User: A loop tyrosine, flanked by two arginines, stands out in this site on the PqqD family protein from Tistrella mobilis.

The target is: MARVTLDHVVVQKPDILSARAEREILAMDEETGNCFAMGGSGAVIWEAAETPVRIRDICTHLQRRYRIDEASCTSQTLAYVDDLVAEGMLLIVPETE

The starting nanobody is: QVQLQESGGGLVQAGGSLRLSCAASGRTDRIQIMGWFRQAPGKEREFVAAIDWDSGSTYDADSVKGRFAISRDNAKNTVYLQMNSLKPEDTAVYYCAASLFAIRETGDDAFQYWGQGTQVTVSS

Backbone model:
């Protein structure tokens, strides 16, 4: 069960060390030592979150860039972002009331 | 993470056949597309064929159409590339690739995971 929804806003955790190798991004949380490799469309998602971004807008971005149907894009993006949140690579930005 | 391991490469004479295999391991339950790319010396990596894991539908490059066939064995998390009527220009390192997104593209930027490659050499 995903911890994130299309209405959540996410952003890269600010103290992640990252480097782009040819076709992927290698990221490490220097405090925990957790590492995550993001290739292809995963790297596109990571880069979109360099500034706060609504997950729905990430899906729109992917559909503009790739030939993928809306239902697939929604479910697969939510799953990928959920993994990044669980690994401590993305943060969910709190909403104000 | 997903790990991909290719096998089945080798030396074959023109007109011959080879069957490549790619076994996926790790977190394979989210794989949506598996496919094959190849890279000849001094050339860019190019798309060969791909298969949609759920539907079984396939697509391939014009340069191999009718000669190569991609297939899958879901029980083994394995895809195969049957290569027939091989030509010297098919000589390359063949790479298995997997995507977590059901993206119907031939560019390698749609794929997240890659194998180490297996050499296919076709002699005249």
């Amino acid at each position: 069960m995903a911890r994130v929804t299309l209405d959540h806003v996410v952003v890269q955790k600010p103290d992640i060390l990252s480097a782009r190798a040819e076709r992927e991004i290698l990221a490490m949380d220097e405090e925990t030592g957790n590492c995550f490799a993001m290739g292809g469309s995963g790297a596109v998602i990571w880069e979109a979150a360099e500034t706060p971004v609504r997950i729905r807008d990430i899906c729109t971005h992917l559909q503009r860039r790739y030939r993928i149907d809306e239902a697939s894009c929604t479910s697969q993006t939510l799953a990928y972002v959920d993994d990044l949140v669980a690994e401590g690579m993305l943060l969910i930005v709190p909403e104000t009331e | 993470q997903v790990q991909l391991q290719e096998s089945g490469g080798g030396l074959v004479q023109a007109g011959g056949s080879l069957r490549l295999s790619c076994a996926a391991s790790g977190r394979t339950d989210r794989i949506q597309i598996m496919g094959w790319f190849r890279q000849a010396p001094g050339k860019e990596r190019e798309f060969v064929a791909a298969i949609d894991w759920d539907s079984g539908s396939t697509y391939d490059a014009d340069s191999v159409k009718g000669r190569f066939a991609i297939s899958r064995d879901n029980a083994k998390n394995t895809v195969y590339l049957q290569m027939n009527s091989l030509k010297p220009e098919d000589t390359a390192v063949y790479y298995c690739a997997a995507s977590l997104f059901a993206i119907r593209e031939t560019g390698d930027d749609a794929f997240q995971y890659w194998g180490q490659g297996t050499q296919v050499t076709v002699s005249s």

How do they meet?

Model: Every structure and outcome here is computed, and none has been tested experimentally. Numbering is sequential along each chain, and residues are the binder's unless marked as target.

CDR3 supplies most of the interface. F101 nestles among target S41, I45, I68, Q76 and Y80, while I103 lies against target I68 and that loop tyrosine, target Y66. In CDR1, R27 and R30 form salt bridges with target D83.

User: Besides that F101 packing, CDR3 has F111 grazing target G39 and G40. Is F101W/F111I an improvement?

Model: No, it is predicted to be a large step backward, with no reliable bound arrangement. Tryptophan may fit the pocket poorly, though either edit could be responsible.

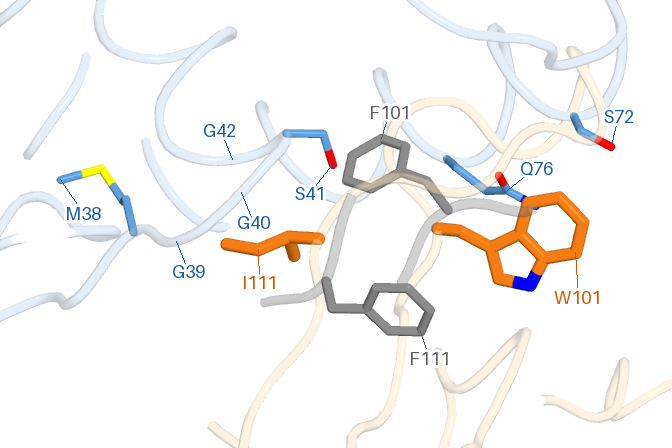
F101W/F111I is overlaid on the earlier pose near target S41 and Q76, with old side chains gray, new ones orange and target residues blue. Throughout, dashed lines are the polar contacts of just the one model drawn; the text goes by what most predictions agree on, which may be fewer bonds.

User: E105 rests against target Y66 and R67, hydrogen-bonding to the latter's backbone, and D109's backbone bonds to target S41 and Y66. Does binding go down after E105L/D109S?

Model: Yes, predicted binding drops steeply, and the binder's placement becomes uncertain. Removing two acids near the target's arginines may contribute.

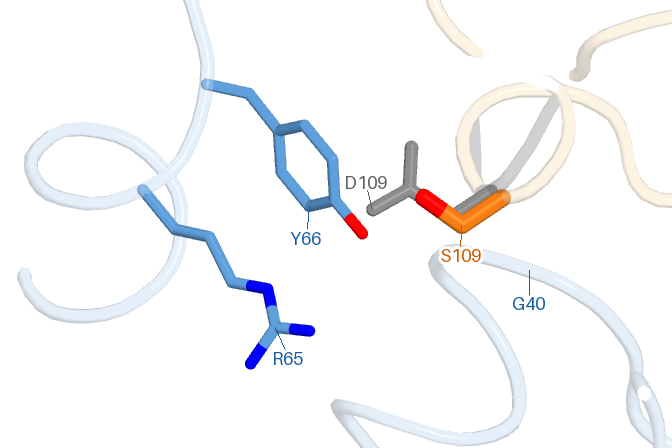
D109S is overlaid near target R65 and Y66.

User: Back at the pocket and the target glycines, how does F101L/F111D compare?

Model: It is predicted to bind far worse, without a settled pose. Leucine may match the pocket less well than a phenyl ring, but the new charge at 111 confounds this.

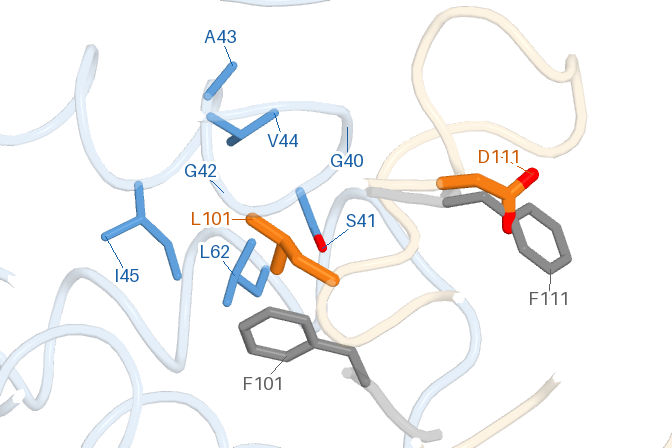
F101L/F111D is overlaid near target S41, I45 and L62.

User: R104 pairs backbones with target R67, and D108 forms a salt bridge with target R23. Should I expect R104D/D108Q to boost binding?

Model: No, expect a large decline, with no dependable docking. Neutral glutamine cannot keep the salt bridge, which may be part of the cost.

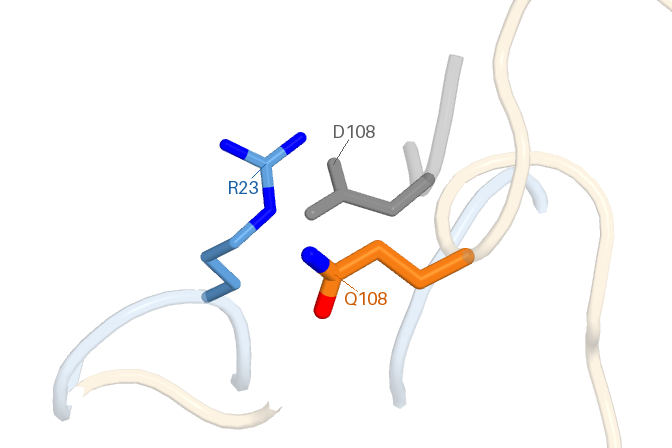
D108Q appears beside target R23.

User: D109 bonds through its backbone to target S41 and Y66, and A110 brushes both. Summarise the consequence of D109Y/A110K.

Model: Greatly reduced predicted binding, and no convincing complex. Extra bulk and positive charge may sit badly near target R65 and R67.

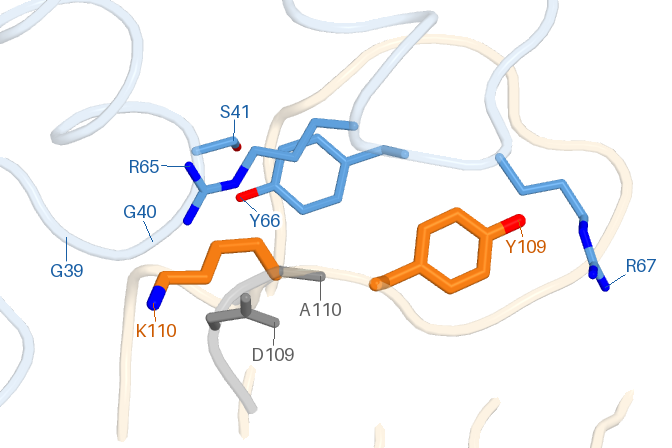
D109Y/A110K is overlaid near target S41, R65, Y66 and R67.

User: R30 contacts target A79 and D83, while R104 holds target R67's backbone. What happens with R30G/R104P?

Model: Modelled binding decreases sharply, leaving the pose unresolved. Glycine cannot form a salt bridge and proline lacks a backbone NH, so both are plausible causes.

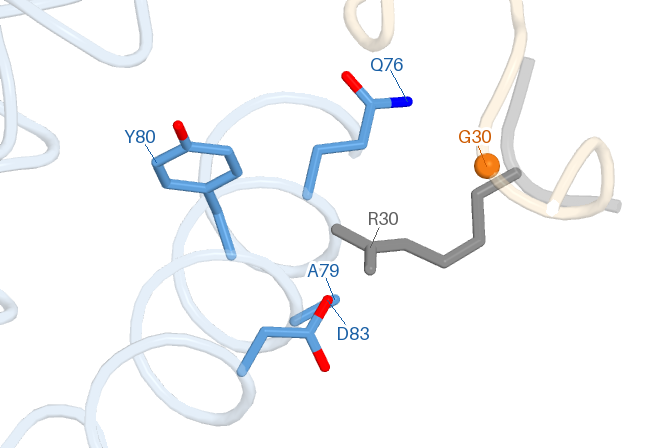
R30G is overlaid near target A79 and D83.

User: F111 skims the target glycines, while Q112 leans on target G39 and hydrogen-bonds to target S41. Is F111Y/Q112D an improvement?

Model: Yes, a predicted improvement, and both edits carry forward. D112 keeps the bond to target S41 and adds bonds to the backbone of target S41 and G42. Y111 still only grazes, and A110 now packs against target Y66. Aspartate plausibly suits the start of this target helix, where free backbone NH groups welcome a carboxylate, though neither edit is isolated.

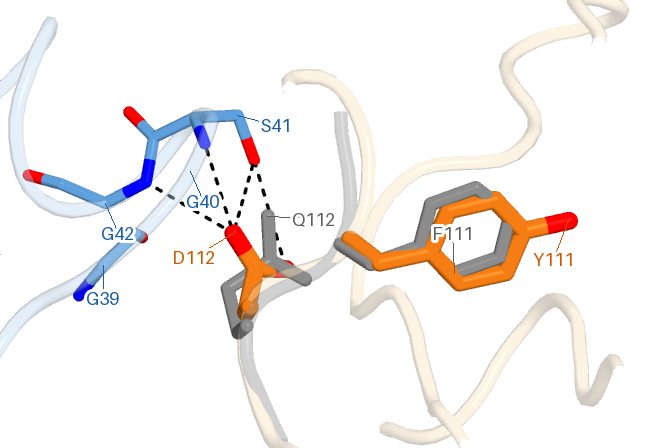
F111Y/Q112D appears beside target G39, G40, S41 and G42.

User: S99 in CDR3 has no stable contact, and R104 pairs with target R67. Does binding go down after S99L/R104D?

Model: Yes, predicted binding falls far below the best design so far, with no trustworthy pose. R104D recurs from an earlier losing candidate, making it the likelier cause.

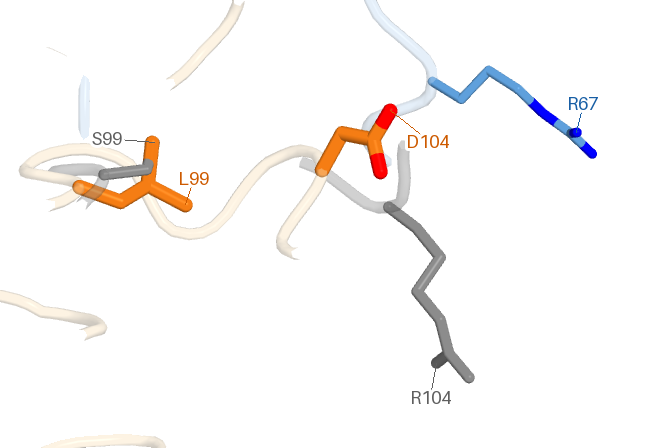
S99L/R104D is shown with target R67.

User: Y111 brushes the target glycines, and D112 bonds to target S41 and G42. How does Y111S/D112S compare?

Model: It is modelled to bind much worse, and its position is unclear. Serines offer neither the carboxylate nor an aromatic ring that might support CDR3.

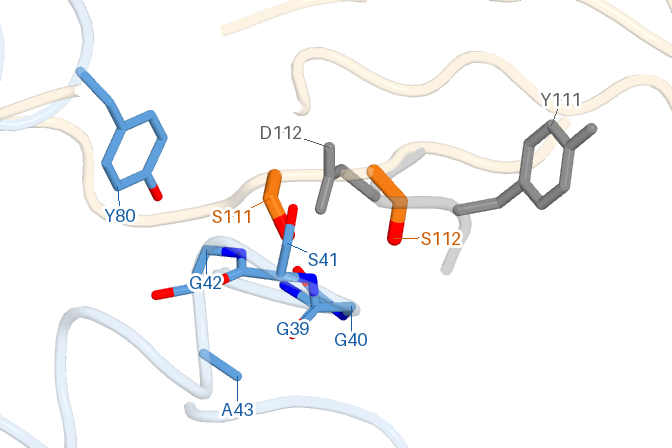
Y111S/D112S is overlaid near target G39, G40, S41 and G42.

User: The backbones of A102 and R104 bond to target Q76 and R67, respectively. Should I expect a boost from A102D/R104D?

Model: No, expect a steep decline. No reliable complex emerges, so contacts cannot explain it.

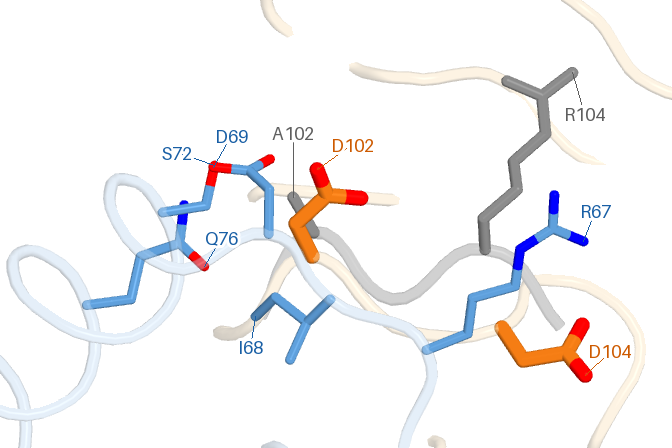
A102D/R104D is overlaid near target R67, D69 and Q76.

User: Neither S55 in CDR2 nor S99 touches the target steadily. Summarise the consequence of S55G/S99L.

Model: Enhanced predicted binding, and both edits are kept. G55 makes no steady contact and L99 just reaches target S41. However, A110's backbone gains hydrogen bonds to target S41, while D109 loses its bond to target Y66. The benefit may come from a repositioned CDR3, through either edit. This also strengthens the suspicion that R104D hurt the earlier S99L candidate.

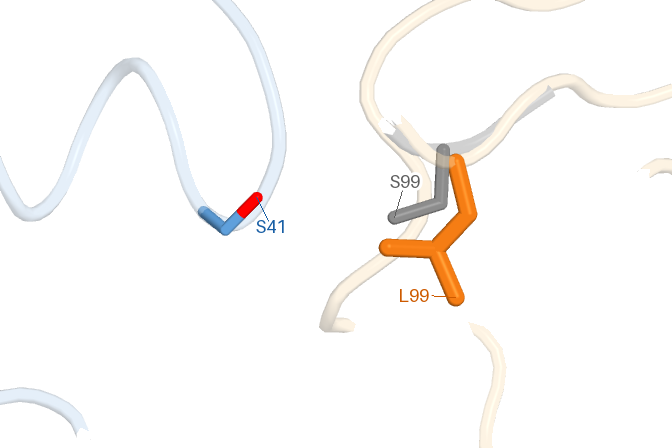
S99L appears beside target S41.

User: T106 and G107 in CDR3 also lack lasting contacts. What happens with T106D/G107N?

Model: Computed binding decreases greatly. D106 finds no partner and N107 brushes target Y66, while R104 and E105 lose their bonds to target R67. Glycine may permit a turn that keeps those neighbours aligned.

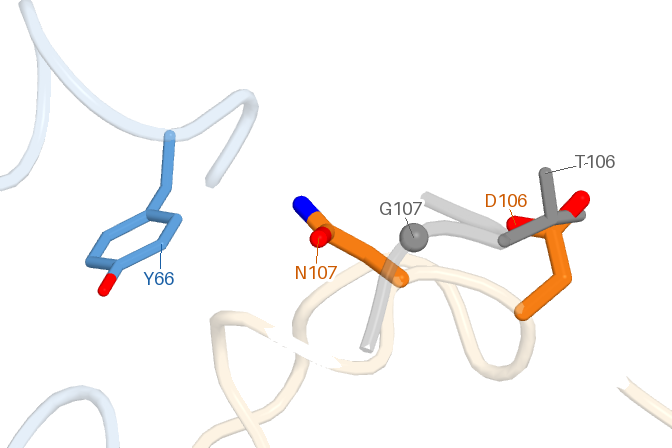
T106D/G107N is shown with target Y66.

User: A102 and R104 still bond to target Q76 and R67. Is A102D/R104D an improvement now that G55 and L99 are present?

Model: No, it is again a large predicted step backward. D102 adds a side-chain bond to target Q76, but Q32 loses its own. D104 only grazes target R67, and E105 lets go of it, though D112 gains a backbone bond to target G39. Placing an acid near an arginine apparently does not make up for lost backbone pairing.

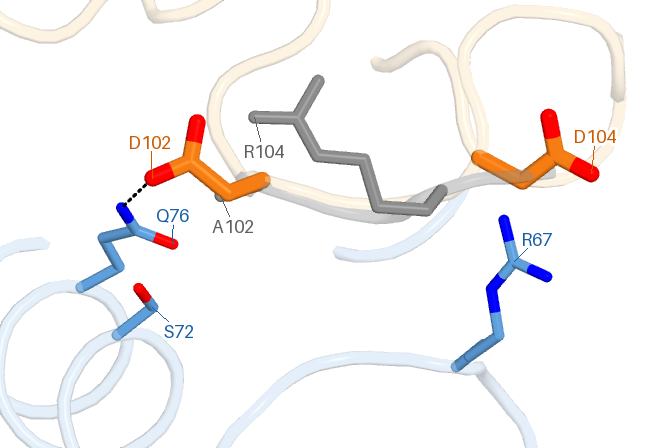
A102D/R104D appears beside target R67, S72 and Q76.

User: With R104 paired to target R67 and G107 lacking a partner, does binding go down after R104D/G107N?

Model: Yes, it is predicted to go down heavily, with no well-defined pose. Both edits appeared in candidates that lost that pairing, so a similar disturbance is plausible.

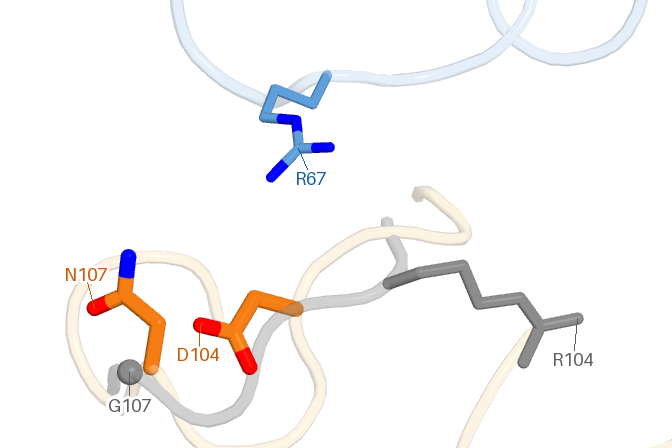
R104D/G107N is shown with target R67.

User: Q32 in CDR1 packs against and bonds to target Q76, and D112 holds target S41 and G42. How does Q32R/D112Q compare?

Model: It is predicted to bind far worse. R32 still lies against target Q76 and Q112 rests on target G39, but both positions lose their hydrogen bonds, a likely source of the decline.

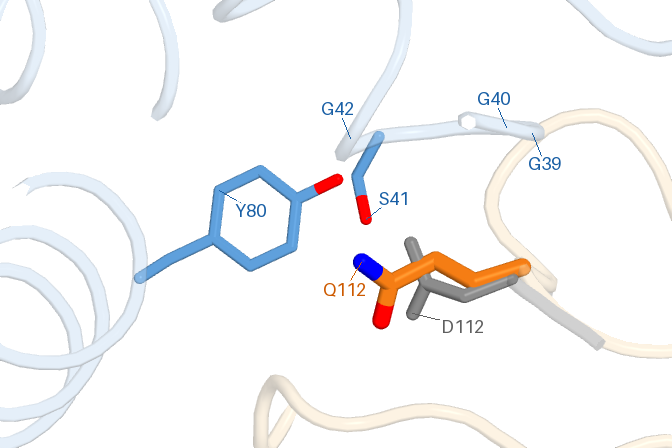
D112Q appears beside target G39, S41 and G42.

User: L100 sits against target Y80, and D112 bonds to the start of the target helix. Should I expect a boost from L100T/D112E?

Model: No, expect about the same binding, so the best design so far stays. T100 lightly touches target Q76 and Y80, and E112 rests on target G39 without aspartate's bonds. F101 loses packing with target T77, as does E105 with target R67, while R30 gains a bond to target A79's backbone. The contacts do not readily explain the tie, but negative charge at 112 may matter more than its exact bonds.

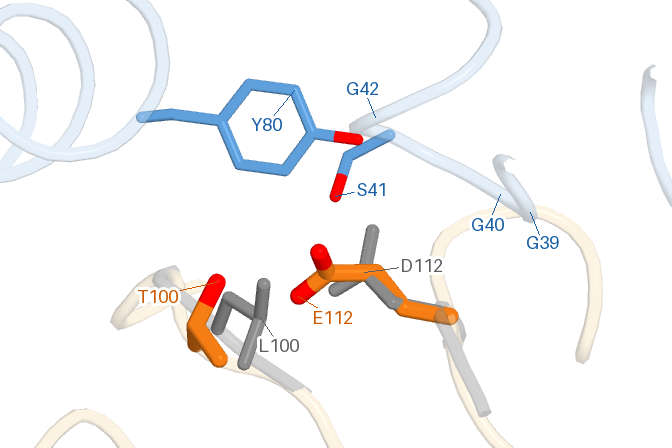
L100T/D112E appears beside target G39, S41 and Y80.

User: A102's backbone bonds to target Q76, and E105 holds target R67. Summarise the consequence of A102D/E105P.

Model: Much reduced predicted binding. D102 keeps the backbone bond and D112 gains one to target G39, but P105 has no steady contact, R104 unpairs from target R67, and F101 loses its packing against target Y80. Proline may bend CDR3 away from the target loop, although D102 could contribute.

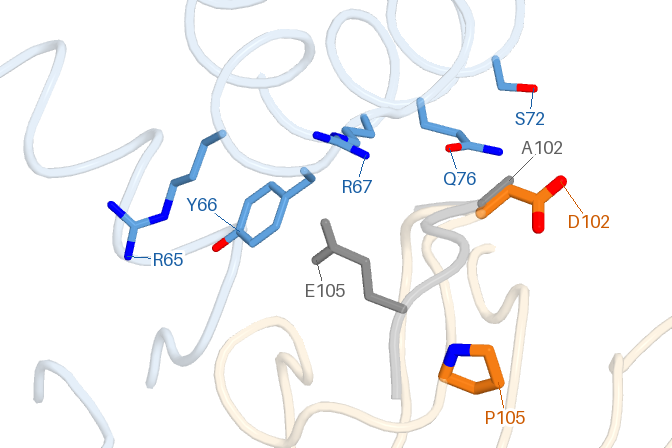
A102D/E105P is shown with target Y66, R67 and Q76.

User: E105 holds target R67, while A110 bonds to target S41 and packs against target Y66. What happens with E105P/A110G?

Model: Expected binding decreases sharply, and no credible placement remains. Proline may again distort CDR3, while glycine removes a packing methyl group and loosens the backbone.

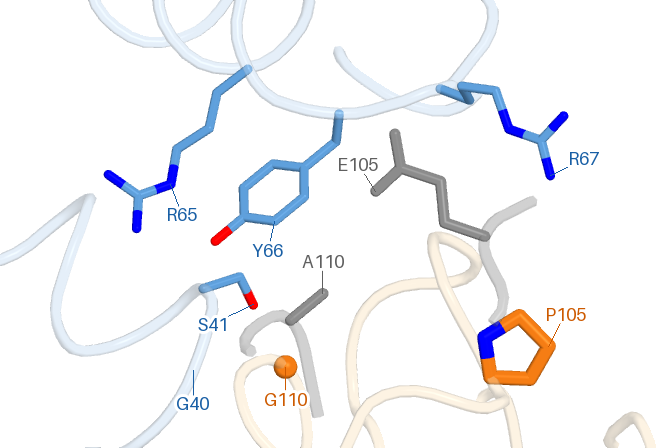
E105P/A110G is overlaid near target S41, Y66 and R67.

User: Which design is best overall?

Model: The one carrying S55G/S99L/F111Y/Q112D, which is predicted to bind far better than the start, with a confidently modelled interface.

Its sequence is: QVQLQESGGGLVQAGGSLRLSCAASGRTDRIQIMGWFRQAPGKEREFVAAIDWDGGSTYDADSVKGRFAISRDNAKNTVYLQMNSLKPEDTAVYYCAALLFAIRETGDDAYDYWGQGTQVTVSS

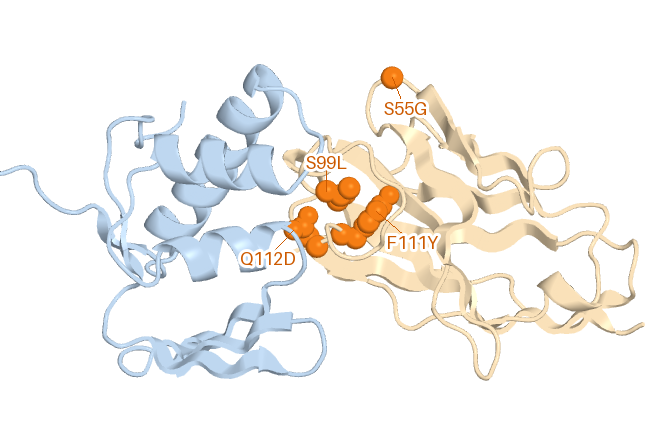
The final complex shows the target in pale blue and the binder in pale orange, with changed side chains as orange spheres.

User: What does this target want from a binder?

Model: The predictions favor a hydrophobic centre, with phenylalanine at 101 among target I45, L62, I68 and Y80, and I103 against target Y66 and I68. Polar contacts surround it: R27 and R30 with target D83, Q32 with target Q76, and D108 with target R23. At the helix beginning with target S41, they favor an acid at 112 and a small alanine at 110. Y111, L99 and G55 accompany the gains while making little or no contact.

They also favor a CDR3 shape that keeps R104 and E105 bonded to target R67's backbone. Since edits came in pairs, individual blame is tentative, but the predictions argue against replacing F101 or G107, placing aspartate at 102 or 104, and placing proline at 104 or 105.